User: The target is an HD domain-containing protein from Bacillota, and the binder is a nanobody, numbered sequentially along its chain.
Target sequence: MNIKQAISYAARKHDGQKRKVDDVPYISHPFQVGMLLLQHGHKEEVVIAGLLHDVVEDTDGTLDEIEAMFGKEVASLVSYASEPDKSLSWEERKKHTIETIKTASVGAKLVVCADKIDNLSSLLQNEKELGESMWDSFKRDKSAQQWYYSNIYRSLTFGLKENEHPKLFDDFKKMLDIFV
Starting nanobody, the first parent sequence: QVQLQESGGGTVQPGGSLKLSCSAAPELISIIRTMGWFRQAPGQEREFVAGIILFNSFTYYADSVKGRFTISRDNAMNAVYLQMNSVKAEDTAVYYCAAAFFFLFQLRPSDVYYWGQGTQVTVSS
The structures and the binding outcomes discussed here all come from computation, not from measurement. The first candidate carries T34S, in CDR1. Classify the effect of T34S on binding to the target as increased, decreased, or unchanged.

Advisor: Unchanged, by prediction, so the parent sequence stays as it is. T34 has no steady contact with the target, and neither does S34. The two side chains are also alike: both are small and carry a hydroxyl, so little should change.

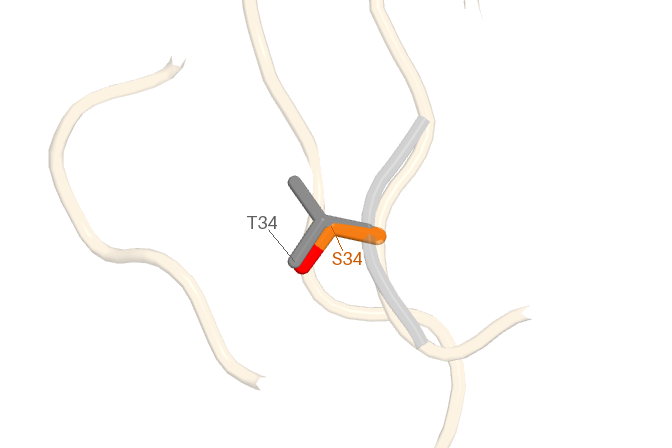
Close-up of T34S, with the old side chain in gray and the new one in orange; no target residue (these are drawn in blue) is close enough to appear. Throughout, dashed lines are the polar contacts of just the one model drawn; the discussion ignores those that don't recur across predictions.

User: The next candidate has two CDR3 mutations, F101W and Y113D. Do they weaken or strengthen binding to the target?

Advisor: They are predicted to weaken it, by a large margin, and the parent sequence is kept. In the parent, F101 packs against the target's S121, L124 and M175, while Y113 packs against L124, Q125 and K128. With both changed, the model no longer settles on a trustworthy pose. Y113D swaps an aromatic ring for a small charged group, which probably costs packing, but the pair was changed together, so neither mutation can be blamed alone.

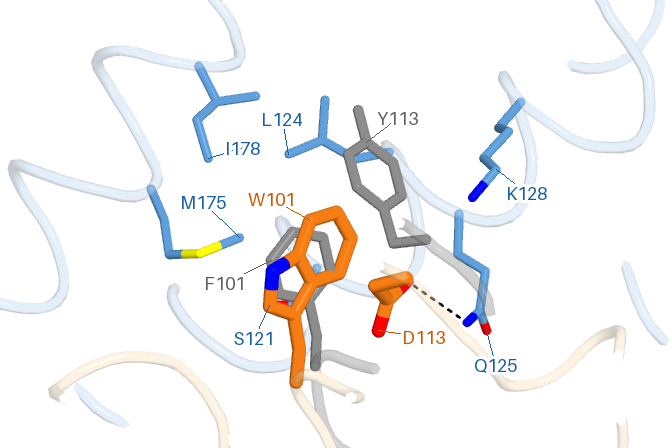
Close-up of F101W and Y113D with target residues S121, L124, Q125, K128, M175 and I178.

User: Take F102D, also in CDR3. Can you tell me whether it improves or worsens binding to the target?

Advisor: It is predicted to improve it, and D102 enters the parent sequence. F102 packed against the target's Q32, S121, S122 and Q125. D102 gives up that packing for a hydrogen bond to S121, and elsewhere the binder's F105 now packs on M35. A polar side chain may suit this largely polar patch better than a phenyl ring. The contacts explain the gain only in part, because D102 also sits near the target's D118, where two negative charges should repel.

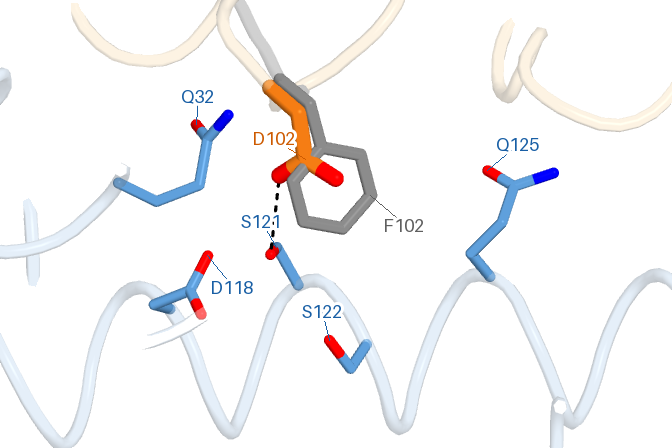
Close-up of F102D with target residues Q32, D118, S121, S122 and Q125.

User: On that updated parent, the next candidate has I31R in CDR1. Classify the effect of I31R on binding to the target as increased, decreased, or unchanged.

Advisor: Decreased, and heavily, according to the prediction; I31 stays. It packs against the target's D171, K174 and M175, and with R31 the model finds no reliable pose. A likely reason is that a greasy contact is replaced by a long, positively charged side chain close to K174, which is positive too.

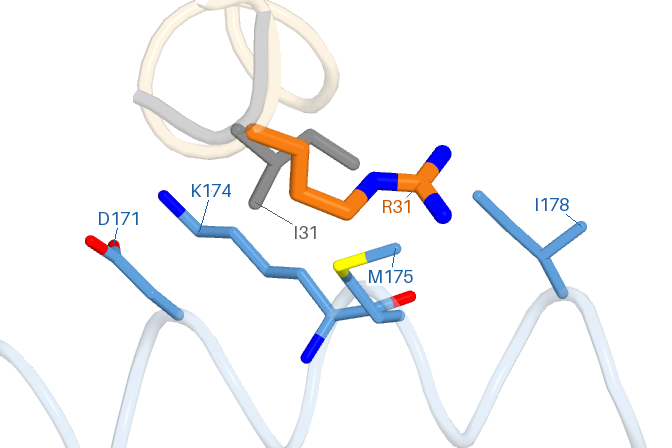
Close-up of I31R, laid onto the earlier design's pose, with target residues D171, K174, M175 and I178.

User: Now two CDR3 mutations together: D102N and S110R. Do they weaken or strengthen binding to the target?

Advisor: Neither; predicted binding holds steady, and the parent sequence keeps D102 and S110. N102 retains the hydrogen bond to the target's S121, loses the charge clash with D118 and gains packing on Q32. At position 110, the backbone hydrogen bond to Q125 survives the change to arginine. That bond comes from the binder's backbone, which may be why the new side chain matters little.

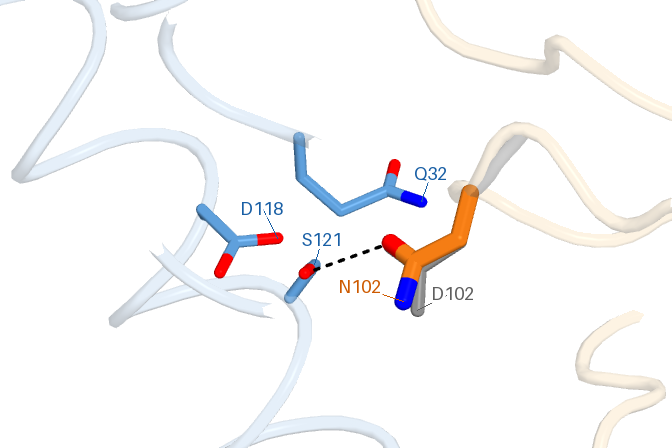
Close-up of D102N with target residues Q32, D118 and S121.

User: V112H changes a residue near the end of CDR3. Can you tell me whether it improves or worsens binding to the target?

Advisor: It is predicted to worsen it, by a large margin, and V112 remains. The backbone of V112 hydrogen-bonds to the target's Q125; with H112, no dependable pose emerges. The valine side chain has no listed contact of its own, so the contacts don't say why. One possibility is that a polar ring fits poorly where a small greasy group sat.

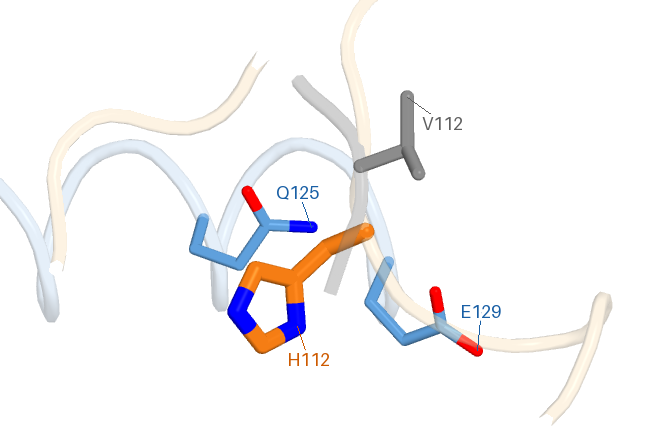
Close-up of V112H, laid onto the earlier design's pose, with target residues Q125 and E129.

User: And V112I, at the same position? Classify the effect of V112I on binding to the target as increased, decreased, or unchanged.

Advisor: Unchanged, as predicted, so V112 stays in the parent sequence. I112 makes the same backbone hydrogen bond to the target's Q125. Isoleucine is only slightly larger than valine and just as hydrophobic, which probably explains why the swap is tolerated.

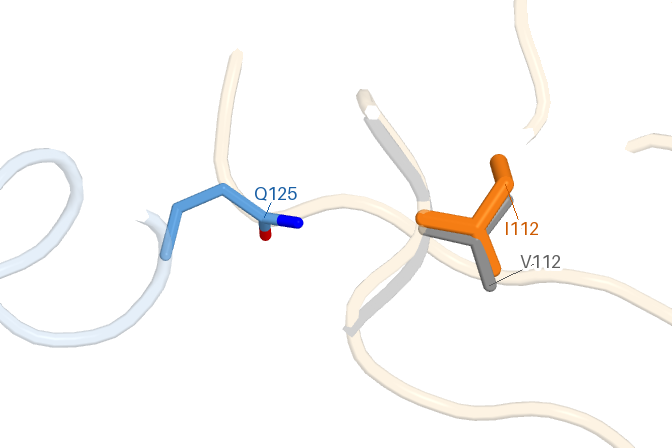
Close-up of V112I with target residue Q125.

User: The next candidate pairs R33S in CDR1 with V112F in CDR3. Do these mutations weaken or strengthen binding to the target?

Advisor: The prediction is that they weaken it greatly, and both are dropped. R33 forms a salt bridge with the target's D171, while S33 has no steady contact. F112 keeps the backbone bond to Q125 and adds one to K128, and Y113 gains backbone bonds to the same two residues. Meanwhile F101 loses I178, F103 loses L36 and F105 loses M35. The lost salt bridge is a plausible cause, since serine has no charge, but the bulkier F112 may contribute, and this candidate can't separate them.

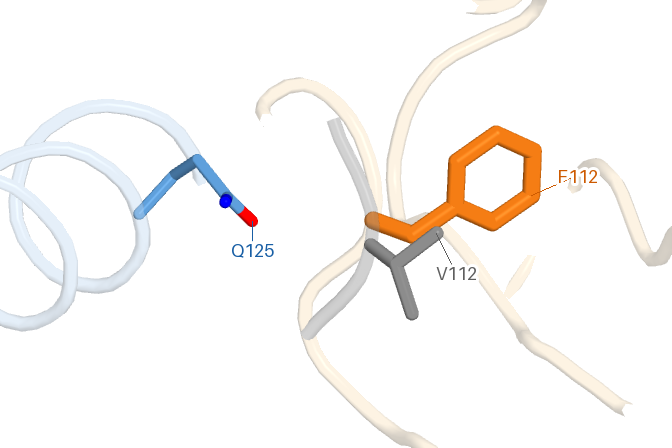
Close-up of V112F with target residue Q125.

User: Next come T34S again and D102K. Can you tell me whether this pair improves or worsens binding to the target?

Advisor: It improves it, by prediction, and S34 and K102 both join the parent sequence. K102 forms a salt bridge with the target's D118, hydrogen-bonds to S122 and packs on Q32, S121 and S122. R33 also gains packing on L36. The likely reason is charge: lysine attracts D118 where aspartate repelled it, although K102 now lies near the positive R19. S34 still touches nothing steadily, and T34S alone was neutral earlier, so D102K probably accounts for most of the gain.

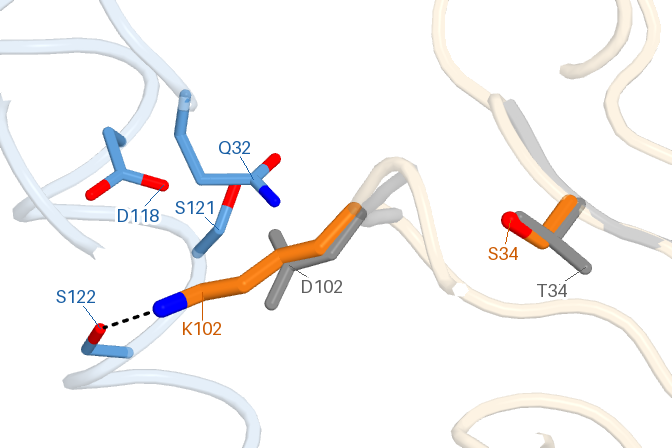
Close-up of D102K and T34S with target residues Q32, D118, S121 and S122.

User: From that new parent, the next candidate has K102S. Classify the effect of K102S on binding to the target as increased, decreased, or unchanged.

Advisor: Decreased, with a large predicted loss, so K102 is kept. S102 makes only marginal contact with the target's Q32, D118 and S121, and the salt bridge to D118 is gone. The binder's R33 also loses its salt bridge with D171. Serine is probably too short, and lacks the charge, to do lysine's work here.

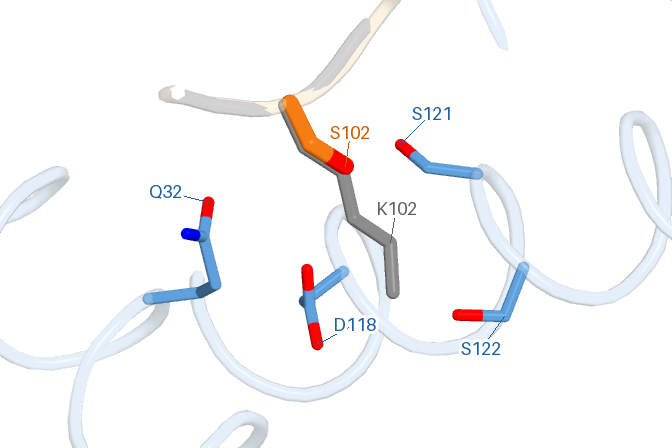
Close-up of K102S with target residues Q32, D118, S121 and S122.

User: Back in CDR1, I31P. Does it weaken or strengthen binding to the target?

Advisor: It weakens it, and the predicted drop is large; I31 remains. P31 still packs on the target's K174 and M175 but loses D171. S30 gains a hydrogen bond to K167, while F55 loses its packing on M35. These modest shifts don't fully explain so large a fall. Proline's rigidity may disturb the loop.

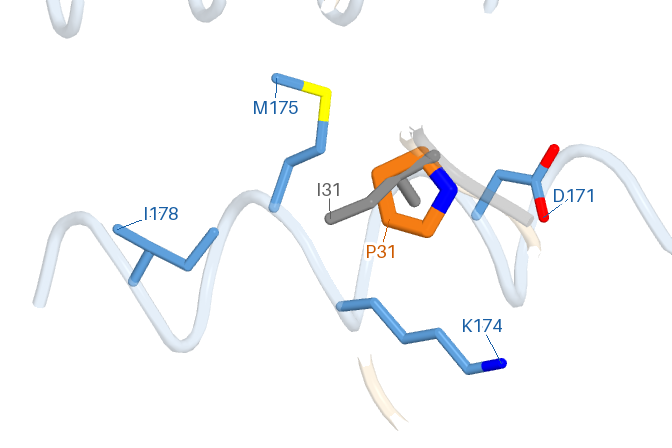
Close-up of I31P with target residues D171, K174, M175 and I178.

User: One residue earlier in CDR1, S30T. Can you tell me whether it improves or worsens binding to the target?

Advisor: Neither; it looks neutral in the prediction, and S30 stays. S30 hydrogen-bonds to the target's D171 and K174, and T30 does the same. Threonine keeps the hydroxyl and adds only a methyl group, which fits the lack of change.

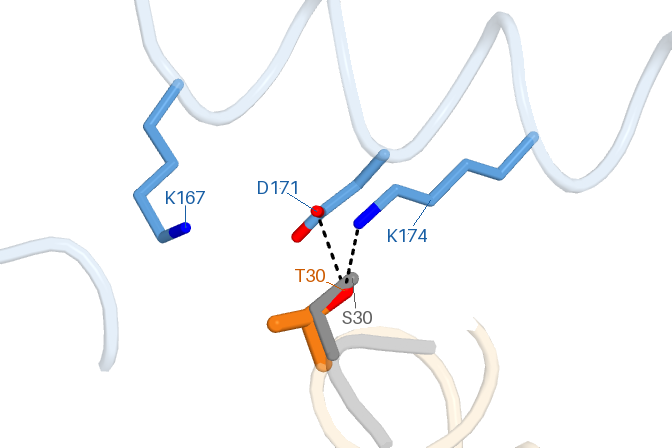
Close-up of S30T with target residues K167, D171 and K174.

User: D111Y, in CDR3, trades a negative charge for an aromatic ring. Classify the effect of D111Y on binding to the target as increased, decreased, or unchanged.

Advisor: Unchanged, on the prediction, and D111 is retained. Both D111 and Y111 make only slight contact with the target's Q125. The position seems to lie at the margin of the interface, so even a large change of side chain has little to act on.

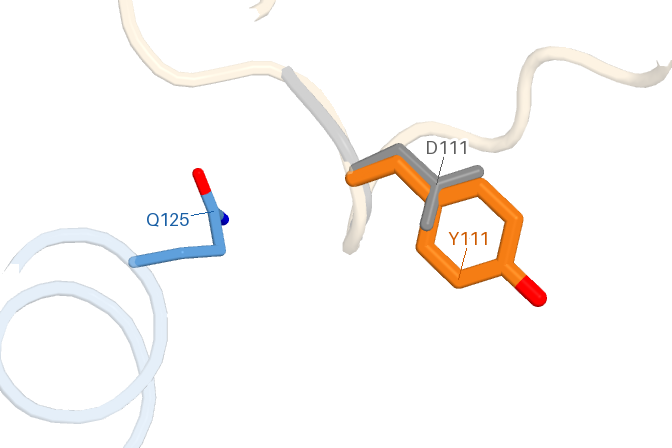
Close-up of D111Y with target residue Q125.

User: Two CDR2 mutations come next, I53M and N56G. Do they weaken or strengthen binding to the target?

Advisor: They are predicted to strengthen it, and both enter the parent sequence. I53 had no steady contact; M53 packs on the target's M35, perhaps because methionine is longer and flexible. The backbone of L54 gains a hydrogen bond to Q39, and F55 adds packing on L38, though F105 loses M35. Position 56 touches nothing steadily before or after. The new M35 contact points to I53M, but the two weren't tested apart, so the credit stays shared.

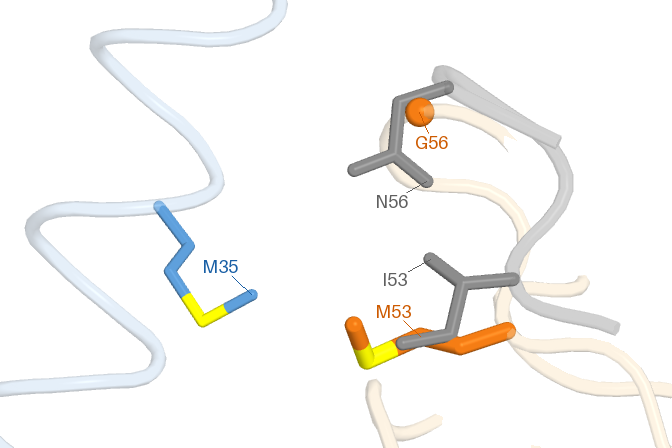
Close-up of I53M and N56G with target residue M35.

User: On this parent, K102F puts a phenylalanine back at 102. Can you tell me whether it improves or worsens binding to the target?

Advisor: It worsens it, by prediction, so K102 stays. F102 packs on the target's Q32, S121 and S122 and adds Q125, but it gives up the salt bridge to D118 and the hydrogen bond to S122. Extra packing apparently doesn't repay those polar contacts, even though the nearby R19 no longer faces a like charge.

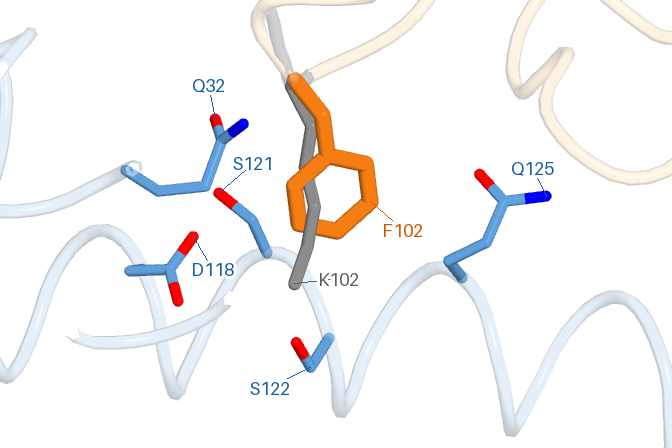
Close-up of K102F with target residues Q32, D118, S121, S122 and Q125.

User: The next candidate combines S30K in CDR1 with F55H in CDR2. Classify the effect of the pair on binding to the target as increased, decreased, or unchanged.

Advisor: Decreased, and by a wide predicted margin; both mutations are rejected. S30's hydrogen bonds to the target's D171 and K174 shrink to marginal contact at K30. F55 packs on M35, L38 and Q39, but H55 keeps only Q39. I31 also loses D171, L54 its bond to Q39 and F101 its packing on I178. Lysine near K174 and a more polar ring near M35 and L38 both look unfavorable, but their shares can't be told apart.

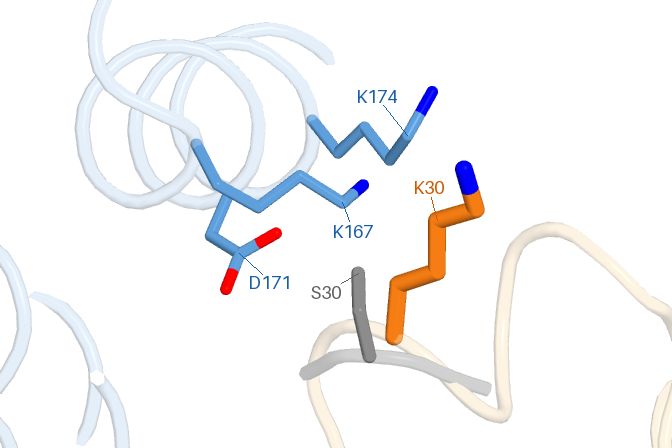
Close-up of S30K with target residues K167, D171 and K174.

User: F101S and Y113N replace two CDR3 aromatics at once. Do they weaken or strengthen binding to the target?

Advisor: They weaken it, with a large predicted loss, and the parent sequence stands. F101 packs on the target's S121, L124, M175 and I178, and Y113 on L124, Q125 and K128. With S101 and N113, the model can't place the binder with confidence. Two small polar side chains probably can't fill the space of two rings, though the result belongs to the pair.

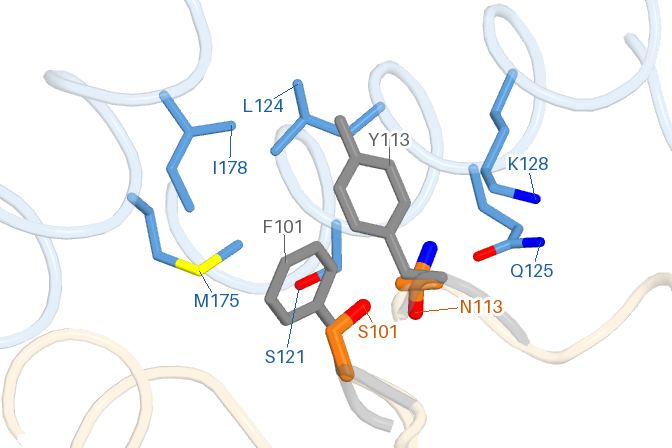
Close-up of F101S and Y113N, laid onto the earlier design's pose, with target residues S121, L124, Q125, K128, M175 and I178.

User: Which sequence comes out best overall?

Advisor: The parent sequence as it now stands, with T34S, I53M, N56G and F102K relative to the start. It is predicted to bind far better than the starting nanobody, and its modelled interface is confident.
Best nanobody: QVQLQESGGGTVQPGGSLKLSCSAAPELISIIRSMGWFRQAPGQEREFVAGIMLFGSFTYYADSVKGRFTISRDNAMNAVYLQMNSVKAEDTAVYYCAAAFKFLFQLRPSDVYYWGQGTQVTVSS

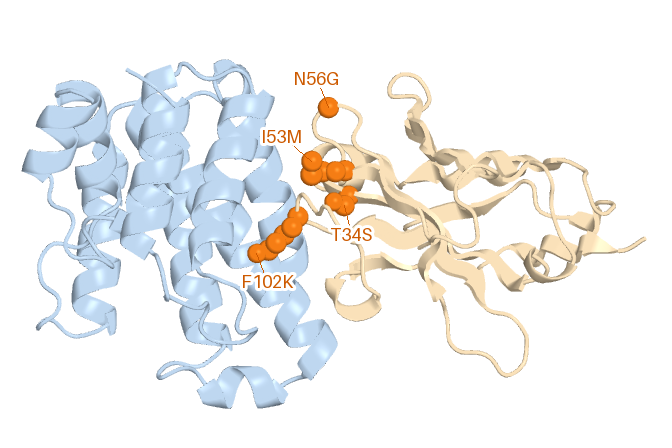
The whole complex, with the target in pale blue, the binder in pale orange and the side chains that differ from the start as orange spheres.

User: So what does this target want from a binder?

Advisor: The predictions favor a greasy core with well-placed polar contacts around it. In CDR3, keep the aromatics F101 and Y113 over the target's L124 and its neighbors; both pairs of replacements fail, though neither position was tested alone. F103, never varied, packs on Q32, M35, L36 and Q39 and is best left in place.

At 102, favor a long, positive side chain that can reach D118 and S122. Lysine is predicted to beat aspartate, phenylalanine and serine, with serine falling far behind. At 112, keep a compact aliphatic residue: valine and isoleucine look equivalent, histidine is to be avoided, and phenylalanine remains in doubt because it came with R33S.

In CDR1, position 31 wants isoleucine, not arginine or proline. Position 30 wants a small hydroxyl residue, serine or threonine; lysine looks risky beside K174, though it was tried only alongside F55H. R33 is worth keeping for its contacts with D171 or L36, with the same doubt about its pairing. In CDR2, M53 and F55 suit the greasy M35 and L38, although neither was isolated. Positions 34 and 111 have little contact with the target and offer little to gain.